The target is a PAZ domain-containing protein from Caenorhabditis remanei: MNNSESLRHFLNRECPRWDLRNNIPLVNDRLASFGNLSVSFLHRPQRDPILGRIVIERFNAMDAYFWYRRCKKWMSIEDYFLVHYGYDVRYPKGYVCRLLPAEYKEADCEVGSDNLFPLEVLLINH

The starting design is an 82-residue minibinder: SKKEENKKKAEALLKKLQKAIDNVSDPNKPKYQLKPPKFDEDGLEALQEGQEMYKDYPEIAKLFQKTIEVVKEDIAEQKAAQ

Computed backbone of the complex, before any changes:
């Protein structure tokens, strides 16, 4: 019995108008009030769920970049998901989320790409 | 025309993947700069699954294979630096 829903559907229900940029701080306060959530991944459905908090960043998958030494270029989160996972981000102008695992306090201070996901790939398990 | 829609999607994916791994200098400094992420075997497995998904499109399957080789090299370099 699978009780999962996309984060987008979860937000539509819990946080009306969550997609407005000015609302993101309030949305993140609301998300924090739920505490640790069980999260699965649409791009890797075989991966075990992670227990953690979700923080919506105010940048999107096509606008956030890291330096990719092998190709000597700036690589976006959108590009990274395509190159690393073969996953074609459906909503590159959608927000990126940071997943803070329940067991890592120092991870919540890191703005590294390893904990960043396009919002579209996050599933909430109930 | 479902076959034509799938072909259009496949061609768009081909262009995206080619651009993503092209060695092309971009002089524009991005607005949000991140710490480089790691490449790992979990991603490599996902790429191999994606390659199988596009096996009927030889140009795309070939580009997936090139991408798999790039990711394998990244993984090897990360391990050697440990």

The site on the target includes a strand around Tyr65, a helix from Ile77 to Tyr85, and loops bearing Arg44 and Arg70. The binder meets it with three helices and an extended segment that pairs with that strand. All structures and effects on binding here are inferred by computation, not observed. Each step mutates the current lead, initially the starting design.

Problem: What happens when the binder's leucine 17 and phenylalanine 39 both go to alanine?

Solution: Predicted affinity falls sharply. Leu17, in the first helix, rested on the target's Leu82, and the loop residue Phe39 on its Tyr68, Tyr80 and His84. Both lose hydrophobic bulk, and no reliable complex emerges.

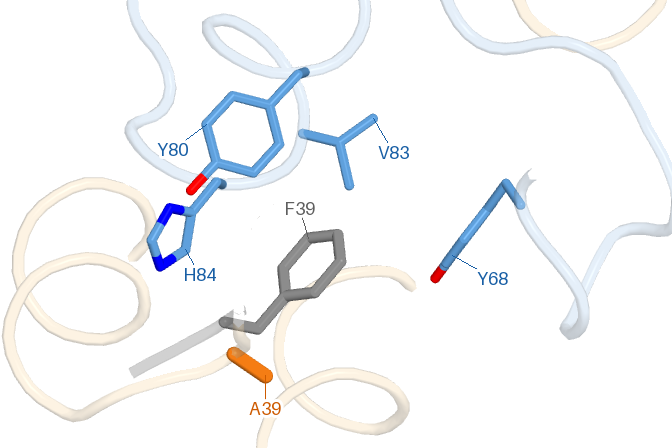
Phenylalanine 39 to alanine, overlaid on the earlier pose near Tyr68, Tyr80 and His84, with the old side chain gray, the new orange and target residues blue. The close-ups each come from a single predicted structure, whose polar contacts are dashed; only those that persist from model to model count as bonds in the text.

Problem: What about tyrosine 32 to glutamate, in the strand, with lysine 38 to glutamine?

Solution: This is expected to hurt badly, leaving the pose uncertain. Tyr32 covered the target's Phe59, Asp63 and Ala64, where a negative charge probably fits poorly. Lys38 bonded through its backbone to the target's Tyr80 and Asp114, and may share the blame.

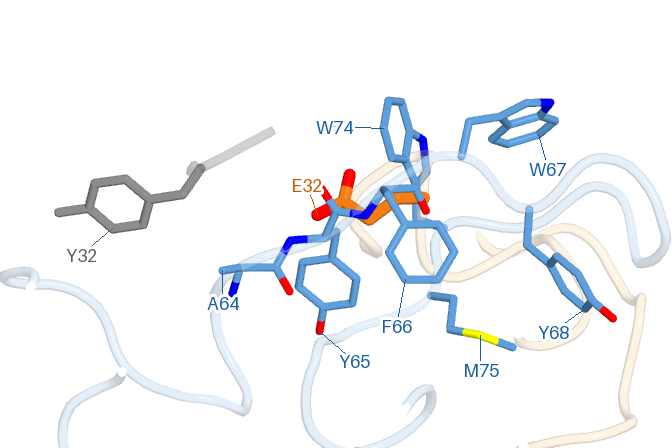
Tyrosine 32 to glutamate, overlaid on the earlier pose near target Ala64 and Tyr65.

Problem: How does phenylalanine 39 to tryptophan fare?

Solution: Predicted affinity rises, and this becomes the current lead. Trp39 keeps the target's Tyr68, Tyr80 and His84 and adds Phe66, Met75 and Val83, suggesting that the larger ring fills this pocket better. Elsewhere, the binder trades backbone hydrogen bonds to the target's Lys73 for bonds to its Trp74 and Asp79.

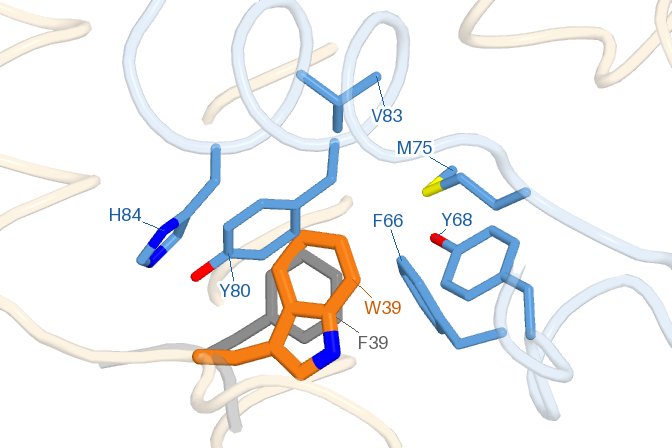
Phenylalanine 39 to tryptophan among target Phe66, Tyr68, Met75, Tyr80, Val83 and His84.

Problem: Suppose we change tryptophan 39 to methionine and aspartate 40 to leucine?

Solution: Predicted affinity drops steeply, with no trustworthy pose. Methionine lacks the broad ring that lay in the pocket, and leucine cannot make Asp40's side-chain hydrogen bond to the target's His84. Either could be responsible.

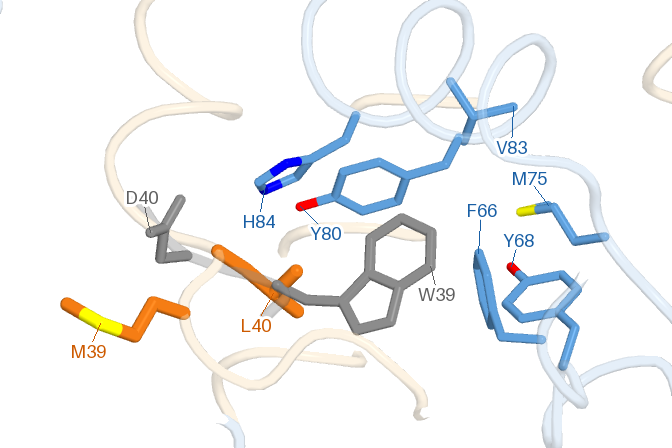
Tryptophan 39 to methionine and aspartate 40 to leucine, overlaid on the earlier pose near target Tyr80 and His84.

Problem: What follows from proline 27 to methionine, in a loop, with glycine 43 to alanine, in the second helix?

Solution: The pair is expected to hurt greatly, and the binder cannot be placed reliably. Pro27 lay against the target's Tyr65 and Trp74, while Gly43 only grazed its His84 and Tyr85. A floppier loop or new crowding could explain it.

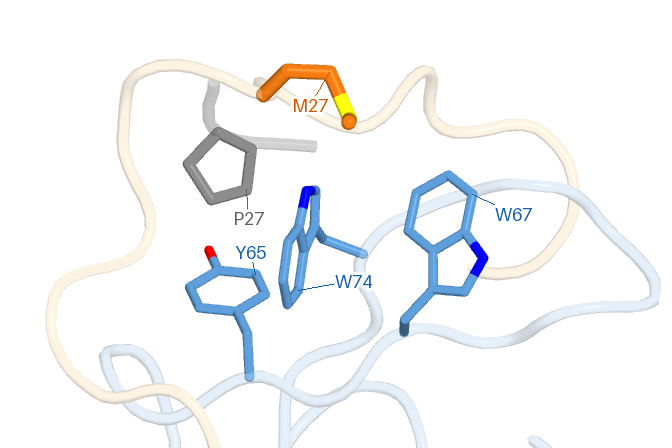
Proline 27 to methionine beside target Tyr65, Trp67 and Trp74.

Problem: And proline 37 to alanine, with phenylalanine 64 to leucine in the third helix?

Solution: Predicted affinity plunges and the pose becomes doubtful. Pro37 sat on the target's Phe66 and Tyr80, and alanine offers less surface and less rigidity. Phe64 scarcely met the target's Gly86, but might support the binder's own fold.

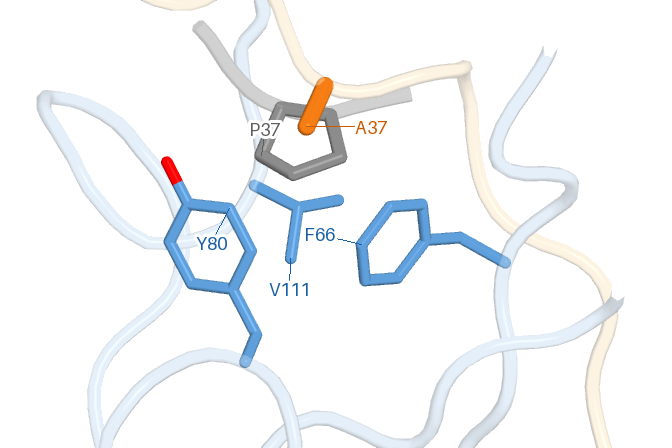
Proline 37 to alanine near target Phe66 and Tyr80.

Problem: What does proline 30 to phenylalanine do, just before the strand?

Solution: It is expected to hurt severely. Pro30 nestled against the target's Tyr65 and Trp74, and no dependable pose survives its replacement. Hydrophobicity alone seems insufficient here.

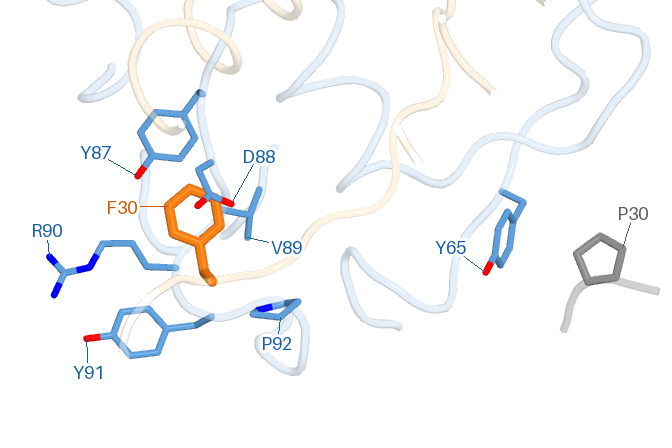
Proline 30 to phenylalanine, overlaid on the earlier pose near target Tyr65, Tyr87 and Tyr91.

Problem: In the second helix, how about leucine 44 to methionine with glutamate 49 to glutamine?

Solution: There is a large fall in predicted affinity, with no convincing complex. Glu49 formed a salt bridge with the target's Arg44, which neutral glutamine cannot do. Leu44 only brushed the target's His84, though its mutation may contribute.

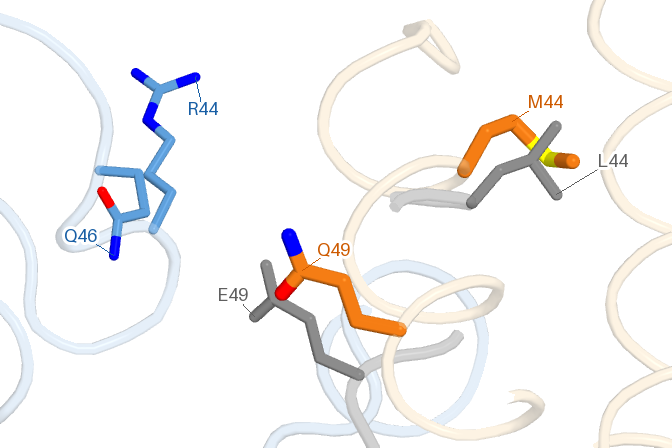
Glutamate 49 to glutamine and leucine 44 to methionine, with target Arg44 and Gln46.

Problem: What if lysine 38 and leucine 47 both go to glutamate?

Solution: Predicted affinity falls a long way, and no pose is dependable. Leu47 leaned on the target's His84 and Tyr85, where burying a charge is probably costly. Lys38 bonded to the target's Tyr80 through its backbone, so the effect of its charge reversal is unclear.

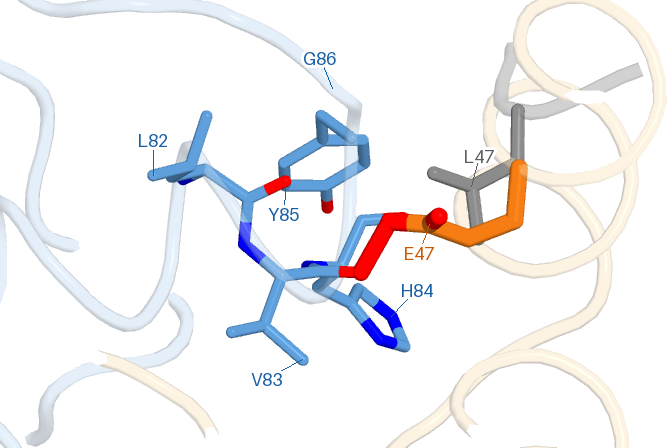
Leucine 47 to glutamate near target Val83, His84 and Tyr85.

Problem: Where does aspartate 40 to tyrosine take us?

Solution: This mutation is expected to hurt considerably, leaving placement unresolved. Asp40 held the target's His84 through both backbone and side chain. A bulky phenol presumably cannot match the short carboxylate's geometry.

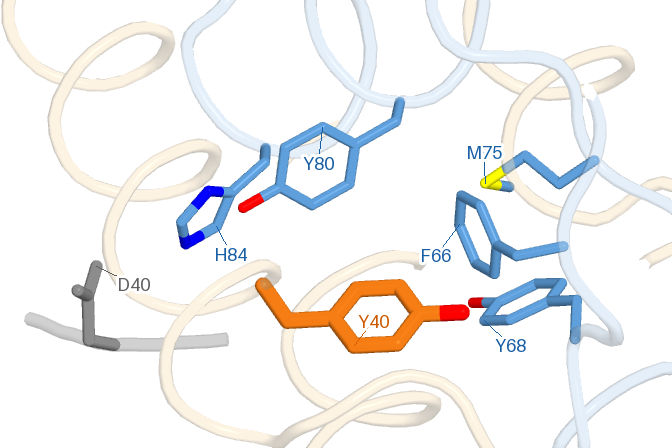
Aspartate 40 to tyrosine, overlaid on the earlier pose near target Tyr80 and His84.

Problem: How do glycine 43 to arginine and, in the third helix, threonine 67 to tyrosine compare with the current lead?

Solution: Predicted affinity is much lower. Yet Arg43, unlike glycine, bonds to the target's Tyr80, His84 and Asp114, and the binder's Tyr67 adds target Tyr68 and Cys71 to its Val83 contact. Binder Ala20 and Ser25 let go of target Asp79, but the contacts do not readily explain so large a fall.

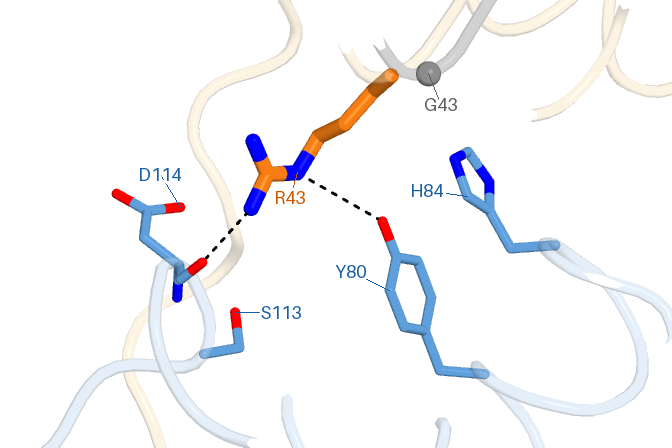
Glycine 43 to arginine near target Tyr80, His84 and Asp114, with the old binder overlaid on the new pose.

Problem: What of tryptophan 39 to threonine?

Solution: Predicted affinity collapses, along with confidence in the pose. Small, polar threonine probably leaves the pocket between the target's Tyr68 and Tyr80 largely empty.

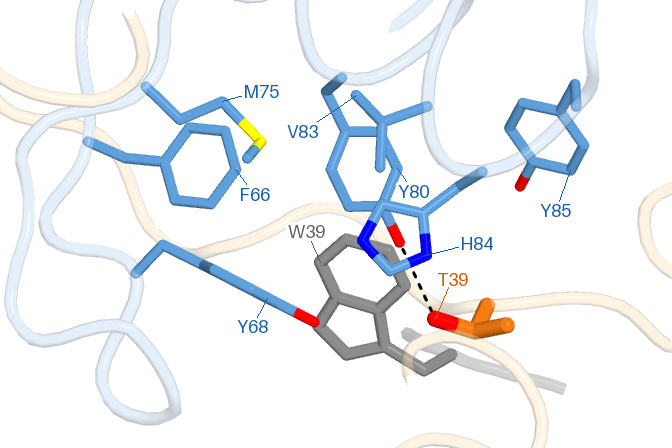
Tryptophan 39 to threonine among target Phe66, Tyr68, Tyr80 and His84.

Problem: What comes of proline 37 to tyrosine with aspartate 42 to serine?

Solution: Together they are expected to hurt badly, giving no credible complex. Tyrosine may not fit where proline met the target's Phe66 and Tyr80, and serine forfeits the salt bridge from Asp42 to the target's Arg44.

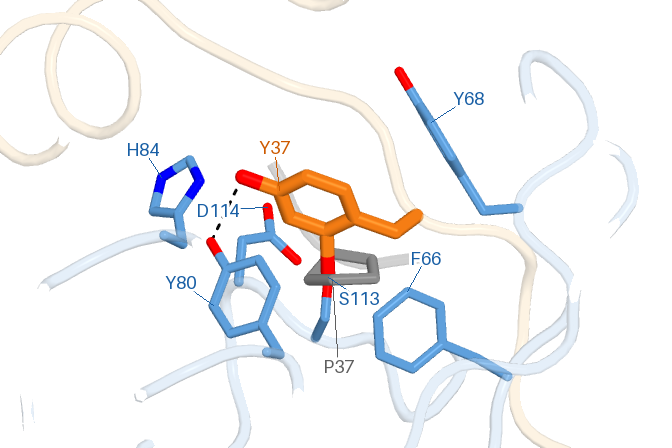
Proline 37 to tyrosine near target Phe66, Tyr80 and Asp114.

Problem: How does proline 30 to lysine turn out?

Solution: Predicted affinity falls heavily, and the pose is uncertain. Since phenylalanine also fares poorly, the fit against the target's Tyr65 and Trp74 likely depends on proline's compact ring and constrained backbone.

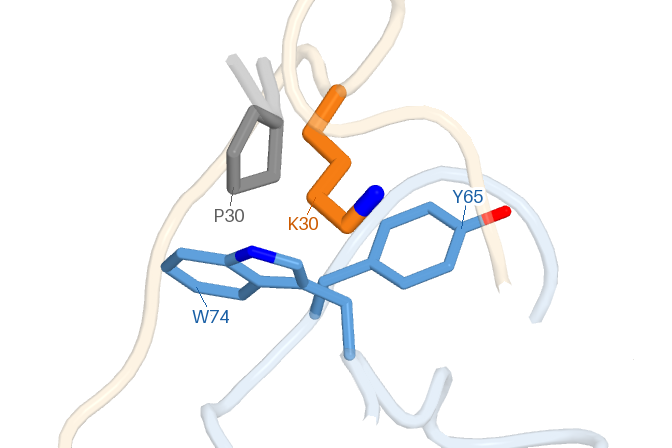
Proline 30 to lysine beside target Tyr65 and Trp74.

Problem: What happens with tyrosine 32 to valine and lysine 35 to proline?

Solution: The pair is expected to help, and is carried forward. Val32 gives up the target's Arg21 and Asp63 but keeps Phe59, Ala64 and the backbone pairing with Tyr65. Where Lys35 made little contact, Pro35 touches the target's Gly112 and bonds through its backbone to Ser113. Valine favors strands and proline stiffens loops, so either may help hold the bound shape.

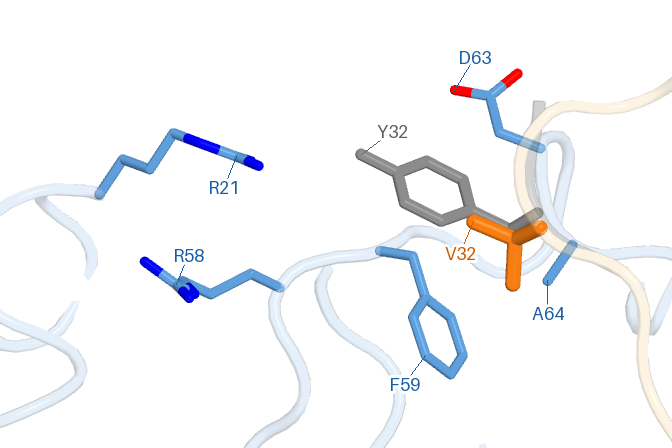
Tyrosine 32 to valine near target Arg21, Phe59, Asp63 and Ala64.

Problem: And valine 32 to glycine with proline 35 to phenylalanine?

Solution: Down goes predicted affinity, by a wide margin and without a reliable pose. Glycine has no side chain to lay on the target's Phe59 and Ala64, and phenylalanine removes proline's restraint near its Ser113. Both may loosen this segment.

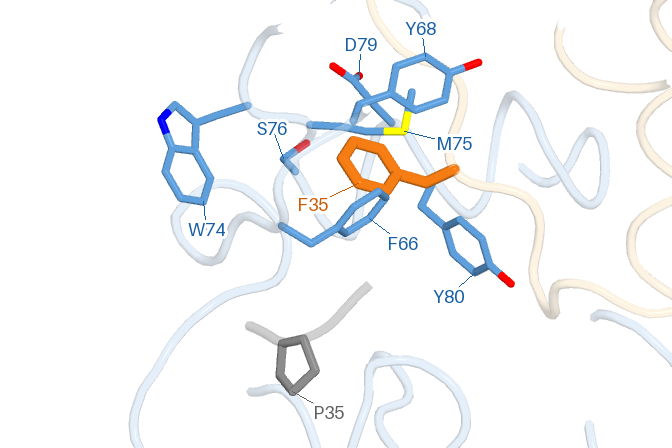
Proline 35 to phenylalanine, overlaid on the earlier pose near target Phe66, Tyr68 and Tyr80.

Problem: What do aspartate 56 to asparagine, in a loop, and threonine 67 to glutamine bring?

Solution: Predicted affinity rises, making this the current lead. Gln67 still touches the target's Val83 and now hydrogen-bonds to its backbone, plausibly thanks to its longer reach. Binder Glu77 gains a salt bridge to target Arg70, while binder Val70 and Val71 lose contact. Position 56 has no lasting target contact either way, but an indirect effect remains possible.

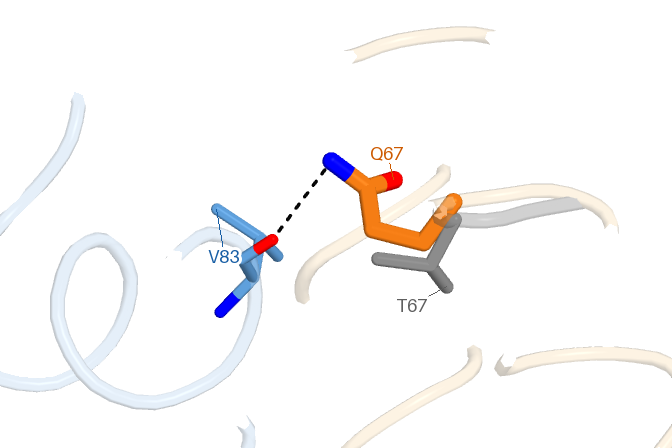
Threonine 67 to glutamine beside target Val83.

Problem: What results from asparagine 23 to leucine, after the first helix, with glycine 43 to serine?

Solution: This is expected to hurt substantially. Leu23 meets the target's Cys71, Lys73 and Met75 more closely than asparagine did, and Ser43 stays marginal. However, Trp39 loses the target's Met75 and Val83, and Lys38 its bond to target Tyr80, so the new packing may come at the pocket's expense.

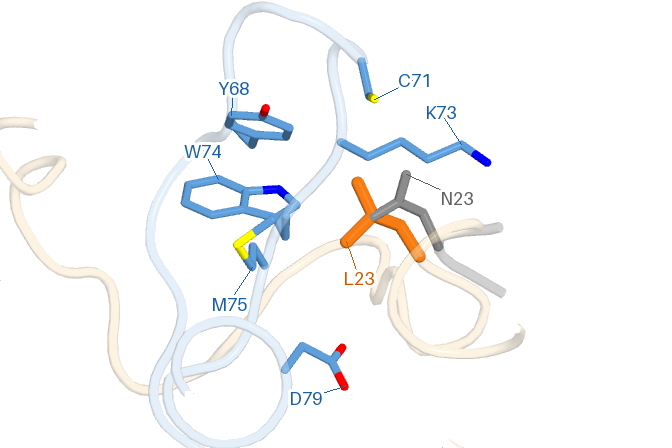
Asparagine 23 to leucine near target Cys71, Lys73 and Met75.

The best design overall carries Val32, Pro35, Trp39, Asn56 and Gln67, with a confidently modelled interface and predicted affinity far above the start: SKKEENKKKAEALLKKLQKAIDNVSDPNKPKVQLPPPKWDEDGLEALQEGQEMYKNYPEIAKLFQKQIEVVKEDIAEQKAAQ

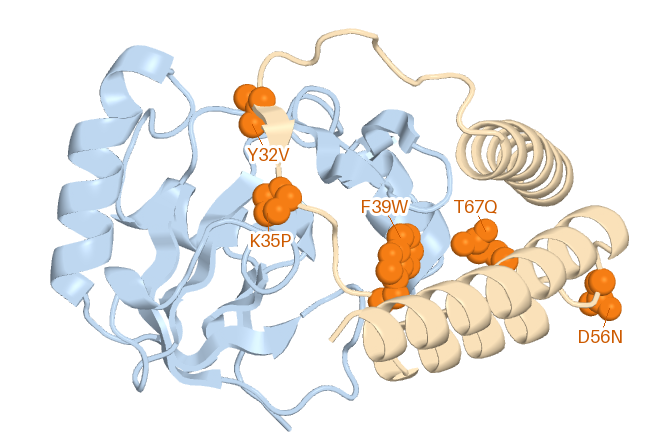
The final complex, with the target pale blue, the binder pale orange and side chains changed from the start as orange spheres.

What does this target want? The predictions favor a large aromatic at binder position 39, against the target's Tyr68, Tyr80 and His84, with Asp40 bonding to that histidine and Pro30 against the target's Tyr65 and Trp74. Single mutations support these three choices.

From paired mutations and contacts, the predictions more tentatively favor hydrophobic Val32 and Leu34 in the pairing strand, prolines at 27, 35 and 37, leucines at 17 and 47, and Gln67 reaching the target's Val83 backbone. Acidic binder residues at 42, 45 and 49 complement the target's Arg44, and those at 73, 74 and 77 its Arg70.

They disfavor shrinking position 39, replacing Pro30 or putting a bulky ring at 40. Charge at 32 or 47 and any side chain at Gly43 also look risky, though each appears only alongside another mutation. Extra contacts alone do not ensure higher predicted affinity.